# Reshaping an antibody against the exodeoxyribonuclease 7 small subunit

We start with an antibody Fv that cradles the N-terminal tail of its target, the bacterial exodeoxyribonuclease 7 small subunit, and leans against the neighboring helices. Structures and binding effects alike are computed, not measured, and may be mistaken.

Target: MAQPTFETAFKQLEKIVAELESGDPPLETAIRKFEEGMRLARLCSRKLDETEKRISKLMEADDGRIEEQPLESPEAMDGSES

Starting design: VH: DVQLQESGPGLVKPSQSLSLTCSVTGYSVNHGGNDNWIRQFPGNKLEWMGYIDYDGDTRYNPSLKNRVSITRDTSKNQFFLKLNSVTAEDTARYYCTRNADDGEYWGQGTLVTVSA VL: DIVMTQSQKFMSTSVGDRVSITCKASQNDDVFLAWYQQKPGQSPKLLIYSDYNRSTGVPDRFTGSGSGTDFTLTINNMKSEDLADYFCQQDSSDSTTFGAGTKLELK

Predicted complex (target, then binder):
């Protein structure tokens, strides 16, 4: 399958952000990197939404009542070692 | 070591249902990753049929969703393909696969022939 | 559906050559691209995922490149063991589709 894992996508996104913040790339290259970064950010968002659904299911099974609890910030997700 | 093994009838009559089993070792079907069915037609064309994820949620190829069903049995560590209303065009080698954070794994494939 | 086109069905090459296999997506809808290798009598093997990432154990002579709709698998220093069928495969939010394949042959 072609999609990266969340960890791989997030690391690639961090690298792109660092490159764009440096101001080094020429404009055309910066636009392409920004577009790639947006694609990776959308993928990361989808994977976080999937994780949020799983946590909602676990909270439902444990409590016997339905209450959706979204995940914390991306820093909480990024706290795992690589 | 991760292994996937397809099993089921190699010959199915038109208008009947095709049913296959994927038996797995080295991982649990209810832990991390997606478990897929992919088929390869005569002439080598590949088609993704769908997956079941570790939560038991399914996603199907839109061209097949009305005929395809993927299920699992977590106690036997197996997942299954059912394809309804088969025709000769469904003759293919059927693979079960897994993609997860630790890699991607394929069974050897099983040939299914649809013939009167 | 996103149609993946591999315009070359067959490619003739020699050991030591640099070979480039191309794949084109019919639209750019957050497409992620993979490359698979299949040898006779074997299951497909993942080489490249997420456009350019090598799968575990894949030699670095295999390089993925491209973006948007135009993608390339490059084999540097072609070896006889690299003679196989090569398939591109896209993942988007809505679909997973394969190219028809390119067969790599010796001259």
């Amino acid at each position: 399958m072609a999609q990266p894992t969340f960890e791989t996508a997030f690391k690639q996104l961090e690298k792109i952000v660092a490159e764009l913040e440096s101001g080094d790339p020429p404009l055309e290259t910066a636009i392409r990197k920004f577009e790639e970064g947006m694609r990776l950010a959308r993928l990361c968002s989808r994977k976080l939404d999937e994780t949020e659904k799983r946590i909602s299911k676990l909270m439902e099974a444990d409590d016997g009542r339905i209450e959706e609890q979204p995940l914390e910030s991306p820093e909480a997700m990024d706290g795992s070692e690589s | 070591d991760v292994q996937l093994q397809e099993s089921g009838p190699g010959l199915v009559k038109p208008s009947q249902s095709l049913s296959l089993t994927c038996s797995v070792t080295g991982y649990s079907v209810n832990h991390g990753g997606n478990d897929n069915w992919i088929r390869q037609f005569p002439g080598n064309k590949l088609e993704w049929m769908g997956y079941i994820d570790y939560d038991g949620d399914t996603r199907y190829n839109p061209s097949l969703k009305n005929r395809v069903s993927i299920t699992r049995d977590t106690s036997k560590n197996q997942f299954f393909l059912k394809l309804n209303s088969v025709t000769a065009e469904d003759t293919a080698r059927y693979y079960c696969t897994r993609n997860a954070d630790d890699g991607e794994y394929w069974g050897q494939g099983t040939l299914v022939t649809v013939s009167a | 559906d996103i149609v993946m086109t591999q315009s070359q069905k067959f490619m003739s090459t020699s050991v030591g050559d640099r070979v480039s296999i191309t794949c084109k997506a019919s639209q750019n809808d957050d497409v992620f691209l993979a490359w698979y290798q299949q040898k006779p009598g074997q299951s497909p093997k993942l080489l490249i995922y997420s456009d350019y990432n090598r799968s575990t154990g894949v030699p670095d002579r295999f390089t993925g490149s491209g973006s948007g709709t135009d993608f390339t698998l490059t084999i540097n220093n072609m070896k006889s063991e690299d003679l196989a069928d090569y398939f591109c495969q896209q993942d988007s939010s809505d679909s997973t589709t394969f190219g028809a394949g390119t067969k790599l042959e010796l001259k």

Binder residues carry H: or L: for the heavy or light chain, target residues have no prefix, and numbering runs sequentially along each chain.

Look first at the tail. M1 sits between the chains, among H:W48, H:N99, L:Q89 and L:T96, while L:S50 and L:D91 hydrogen-bond to the backbone just beyond it. L:F32 spans tail and helix. Along that basic helix, L:D51 pairs with R39, L:D30 with R42, H:D55 with R54 and H:D57 with K57.

We compare each variant with its parent, the best design so far.

## 1. L:A34L/L:Y52Q

With L:A34L/L:Y52Q, computed binding drops sharply. In the parent, L:A34 rests against A2 and L:Y52 hydrogen-bonds to E36. The variant cannot be placed reliably, so crowding by the larger leucine is only a guess. We keep the starting design.

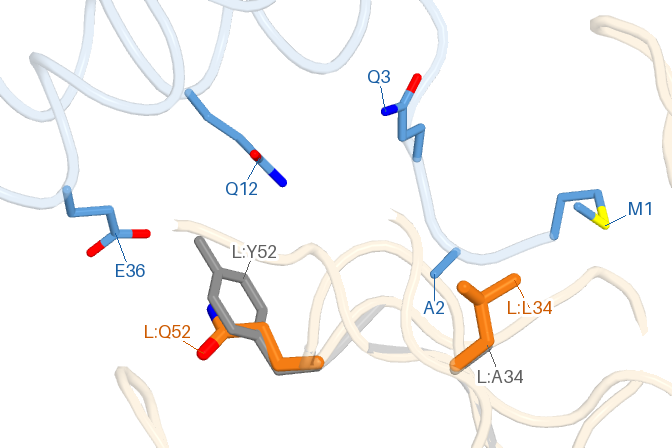
L:A34L/L:Y52Q laid onto the parent's pose near A2 and E36, with old side chains gray, new ones orange and target residues blue. The close-ups each come from a single predicted structure, whose polar contacts are dashed; only those that persist from model to model count as bonds in the text.

## 2. H:D55V/H:N99D

H:D55V/H:N99D makes the modelled interaction stronger and becomes the parent. In CDR-H2, H:V55 gives up the salt bridge to R54 but lies against R54, K57 and L58, with a backbone hydrogen bond to K57. H:D53 also settles against R54, while H:D99 touches M1 as the asparagine did. Arginine and lysine have long carbon stems that plausibly suit valine, although we cannot separate the two substitutions.

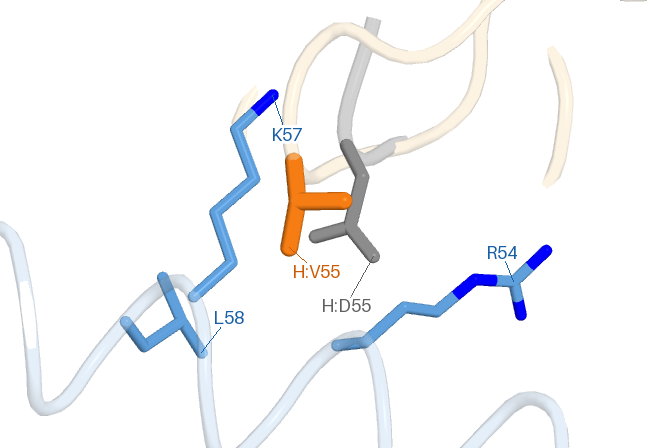
H:D55V with target residues R54, K57 and L58.

## 3. H:D99Y/L:Q89F

Next comes H:D99Y/L:Q89F, and computed binding goes down. Both rings keep contact with M1; the tyrosine adds a hydrogen bond to the Q3 backbone, and the phenylalanine reaches A2. But H:W48 loses M1, and H:V55 loses its hydrogen bond to K57. Perhaps the added bulk disturbs how the tail sits. The parent stays.

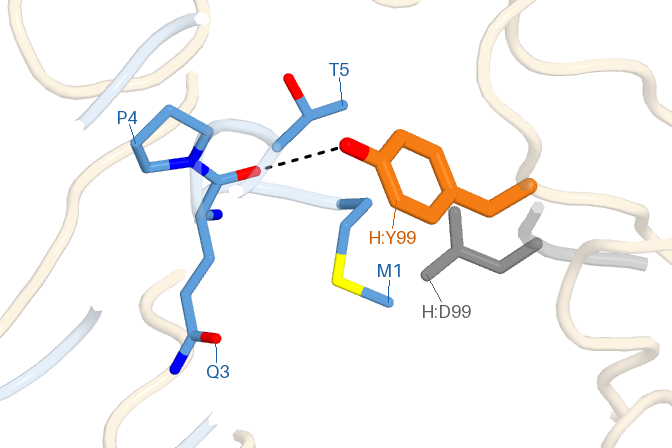
H:D99Y with target residues M1, Q3, P4 and T5.

## 4. H:D57I/L:S93D

Computed binding goes up with H:D57I/L:S93D, and we carry both forward. H:I57 trades a salt bridge with K57 for packing along K53, R54 and K57. L:D93 keeps the serine's contact with R46 and adds a salt bridge to it. The pose shifts, and L:N53 loses its hydrogen bond to Q12. The gain could come from nonpolar packing, the new charge pair or both.

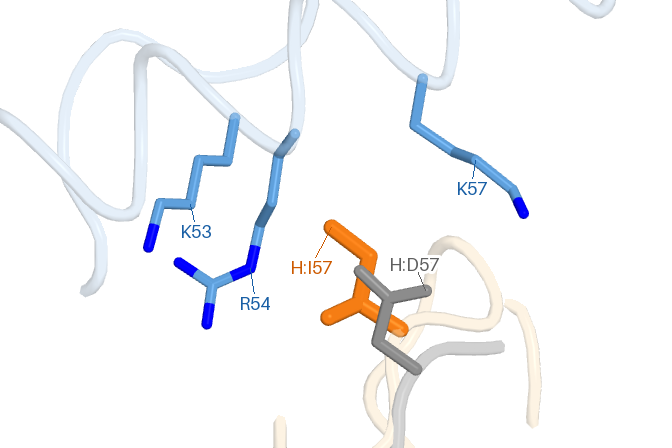
H:D57I with target residues K53, R54 and K57.

## 5. H:N36I/L:S50F

H:N36I/L:S50F leaves the modelled interaction much weaker, so we set it aside. Locally, things look fine: H:I36 meets M1 more fully, and L:F50 keeps its backbone bond with A2 while reaching L40. However, L:F32 loses P4 and L40, and L:D91 loses its bond to A2. The new ring may compete for a surface that L:F32 already covers.

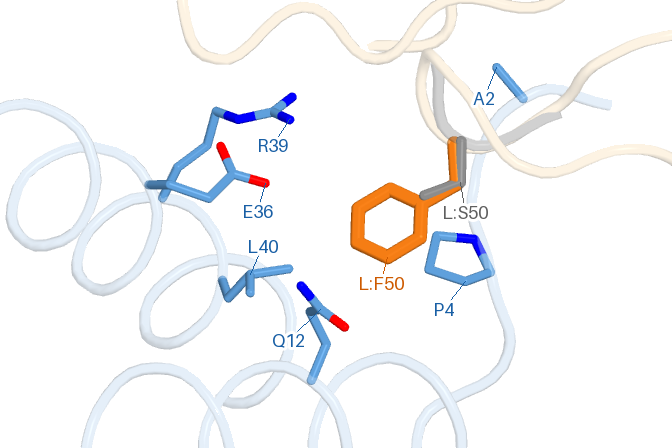
L:S50F with target residues including A2, P4 and L40.

## 6. H:D53G/H:D101N

Under H:D53G/H:D101N, computed binding falls steeply, and the parent stands. Glycine removes the salt bridge that H:D53 now makes with R54, while H:V55 loses L58 and H:I57 loses R54. H:N101 finds the E75 backbone and D78, where the aspartate only grazed T5 and S82. Those additions apparently cannot offset a loosened CDR-H2.

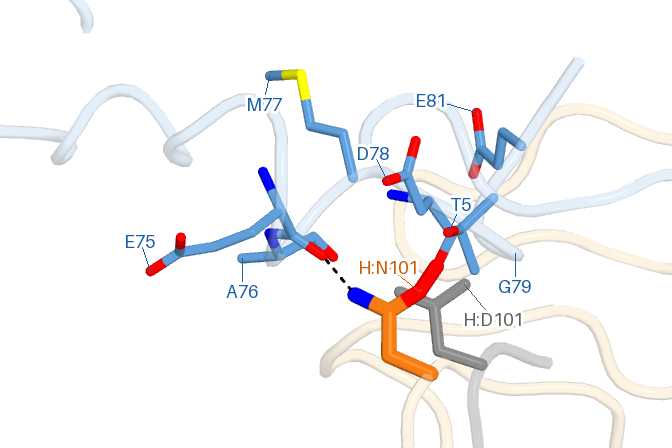
H:D101N with target residues including T5, E75 and D78.

## 7. H:I57T/H:D101Y

Now take H:I57T/H:D101Y: the modelled interaction gets far weaker, and neither is kept. Threonine hydrogen-bonds to K57 but gives up isoleucine's broad packing. H:Y101 finds no lasting contact, at a position that was already peripheral. Lost nonpolar coverage is a reasonable suspect, though the tyrosine may contribute.

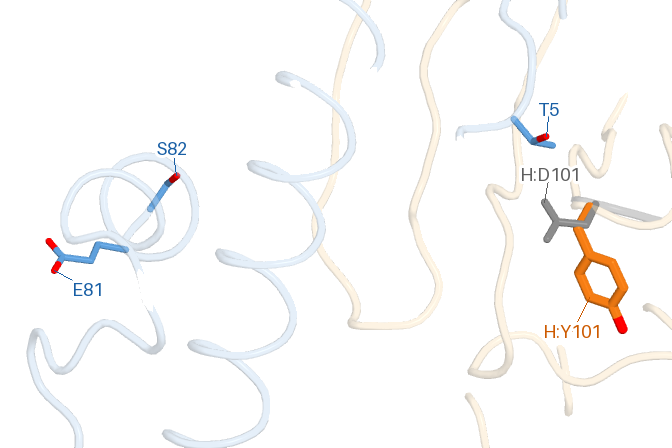
H:D101Y with target residues T5, E81 and S82.

## 8. H:G56A/L:A34T

H:G56A/L:A34T sends computed binding far down, leaving the parent in place. H:A56 skims K57 as glycine did, and L:T34 still meets A2. Yet the pose moves: H:W48 and L:Y36 let go of M1, and L:Y49 leaves P4. Both variants that enlarge L:A34 fare badly, which suggests limited room, but neither tests it alone.

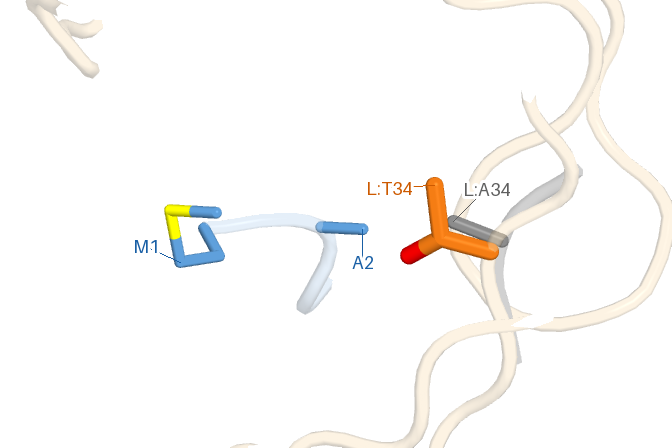
L:A34T with target residues M1 and A2.

## 9. H:D101E/L:S50R

With H:D101E/L:S50R, the modelled interaction weakens greatly, and we drop the pair. Each forms a salt bridge, H:E101 with K11 and L:R50 with E36. But the serine's backbone bond with A2 disappears, and in the shifted pose H:Y54 and H:V55 come off R54. The new charge pairs seem a poor exchange for the established fit.

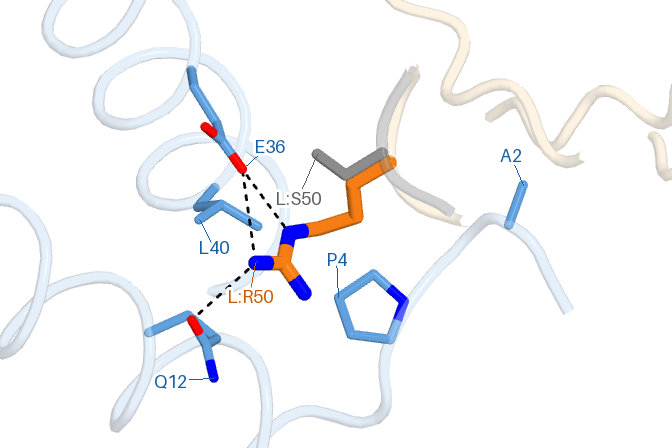
L:S50R near A2, P4, Q12 and E36, with the parent laid onto the new pose.

## 10. H:I57N/L:L33I

H:I57N/L:L33I lowers computed binding by a wide margin and is discarded. L:I33, like the leucine, hardly reaches A2. H:N57 merely brushes R54, where isoleucine covered K53, R54 and K57, and as the binder shifts, H:V55 loses its packing with K57. Again, a polar side chain appears ill suited to these carbon stems.

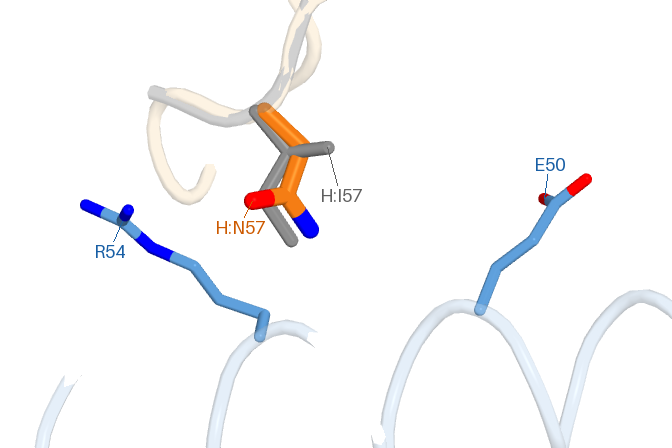
H:I57N near E50 and R54, with the parent laid onto the new pose.

## 11. H:N34D/H:I57L

After H:N34D/H:I57L, computed binding is essentially unchanged, so the parent remains. Leucine covers the same residues as isoleucine, consistent with nonpolar character mattering more than exact shape. H:D34 turns a glancing contact with R54 into a salt bridge, with no evident net benefit.

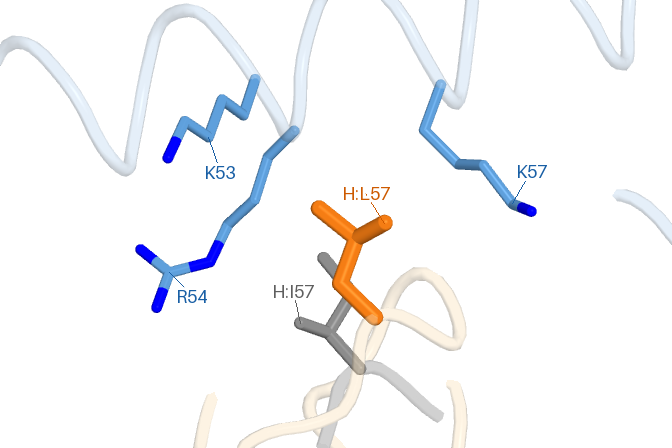
H:I57L with target residues K53, R54 and K57.

## 12. L:Y49P/L:N53H

L:Y49P/L:N53H weakens the modelled interaction and is not retained. Proline loses the tyrosine's packing against A2 and P4, and histidine loses the asparagine's faint contact with T8 and Q12. The pose shifts, and the hydrogen bonds around A2 rearrange. The framework tyrosine probably helps seat the tail.

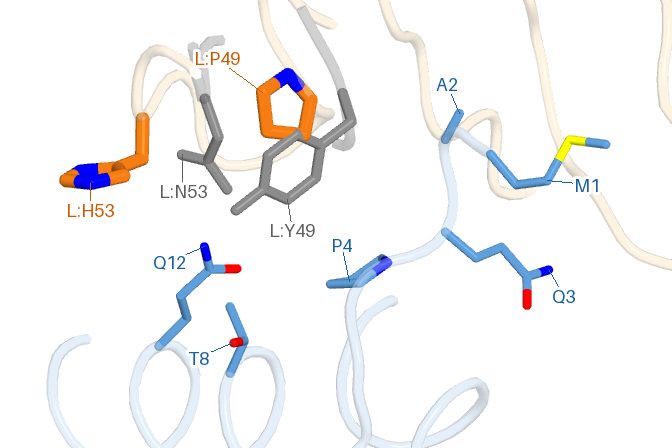
L:Y49P/L:N53H with target residues including A2, P4, T8 and Q12.

## 13. H:D101L/L:S50V

For H:D101L/L:S50V, computed binding is much lower, and we stay with the parent. H:L101 reaches K11, while L:V50 keeps the serine's contacts and adds E36. But the binder moves, costing H:V55 its packing with K57, H:I57 with K53, and L:D30 with R39. Local gains seem to come at the expense of the helix.

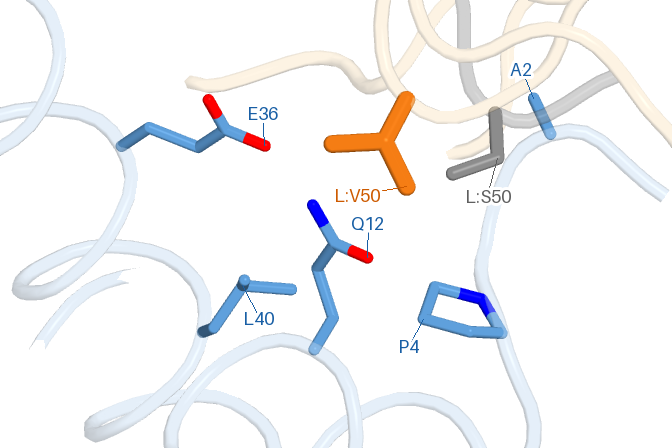
L:S50V with target residues including A2, P4 and E36.

## 14. H:D53R/H:Y54D

H:D53R/H:Y54D gives a weaker modelled interaction, so the parent holds. Both original residues engage R54, by salt bridge and by packing. H:R53 instead pairs with E50 and bonds to the backbone of K47, close to that lysine's like charge, while H:D54 only skims T51. Giving up those R54 contacts may explain the shifted pose and the decline.

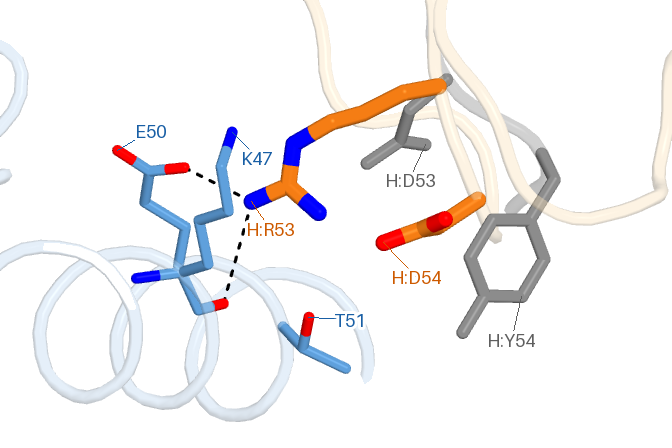
H:D53R/H:Y54D near K47, E50 and T51, with the parent laid onto the new pose.

## 15. H:G103E/L:N53L

With H:G103E/L:N53L, computed binding rises, and we keep both. Their own contacts do not explain why: H:E103, like the glycine, has no stable partner on the target, and L:L53 still only grazes T8 and Q12. The effect may be indirect, since neighboring H:D102 now rests against T5 and hydrogen-bonds to its backbone and to T8, even as L:Q89 loses M1.

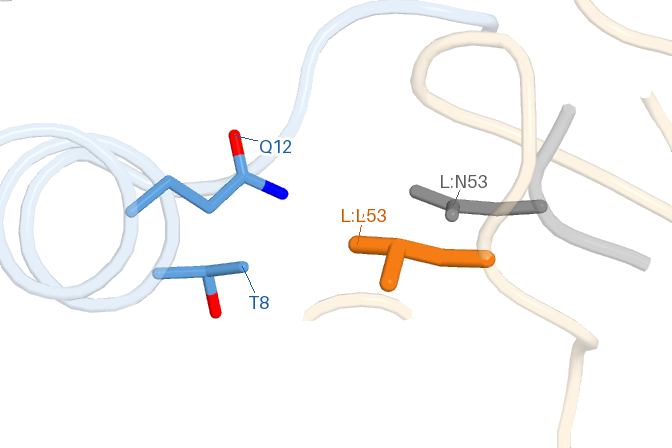
L:N53L with target residues T8 and Q12.

## What this target wants

Variant 15 is the best overall, with computed binding far above the start. It carries H:D55V/H:D57I/H:N99D/H:G103E and L:N53L/L:S93D.

Final design: VH: DVQLQESGPGLVKPSQSLSLTCSVTGYSVNHGGNDNWIRQFPGNKLEWMGYIDYVGITRYNPSLKNRVSITRDTSKNQFFLKLNSVTAEDTARYYCTRDADDEEYWGQGTLVTVSA VL: DIVMTQSQKFMSTSVGDRVSITCKASQNDDVFLAWYQQKPGQSPKLLIYSDYLRSTGVPDRFTGSGSGTDFTLTINNMKSEDLADYFCQQDSDDSTTFGAGTKLELK

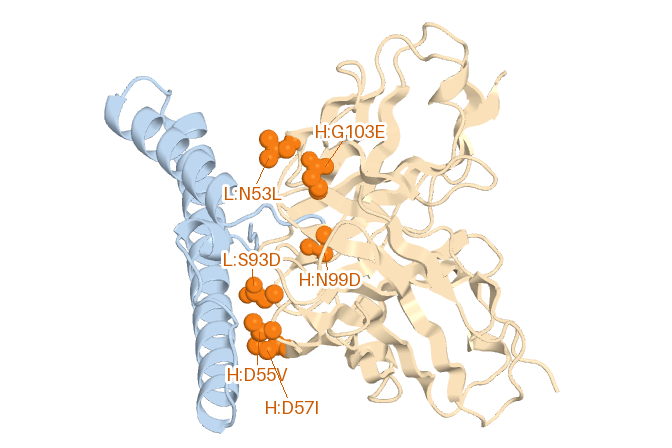
The final complex, with the target pale blue, the binder pale orange and side chains that differ from the start as orange spheres.

Substitutions came in pairs, so preferences at single positions are inferences. The predictions favor a snug groove for the tail, with L:Y36, L:S50, L:D91 and H:E104 bonding to its backbone and H:D102 reaching T5 and T8. They favor aromatic walls at L:F32 and L:Y49, and small side chains at L:A34 and L:S50.

Along the basic helix, they favor a mixture: acids at L:D30, L:D51, L:D93 and H:D53 to meet the arginine charges, and packing from H:Y54, H:V55 and an isoleucine or leucine at H:57 across K53, R54, K57 and L58. They disfavor extra bulk around the tail, polar residues at H:57, and new contacts bought by pulling the binder off either tail or helix.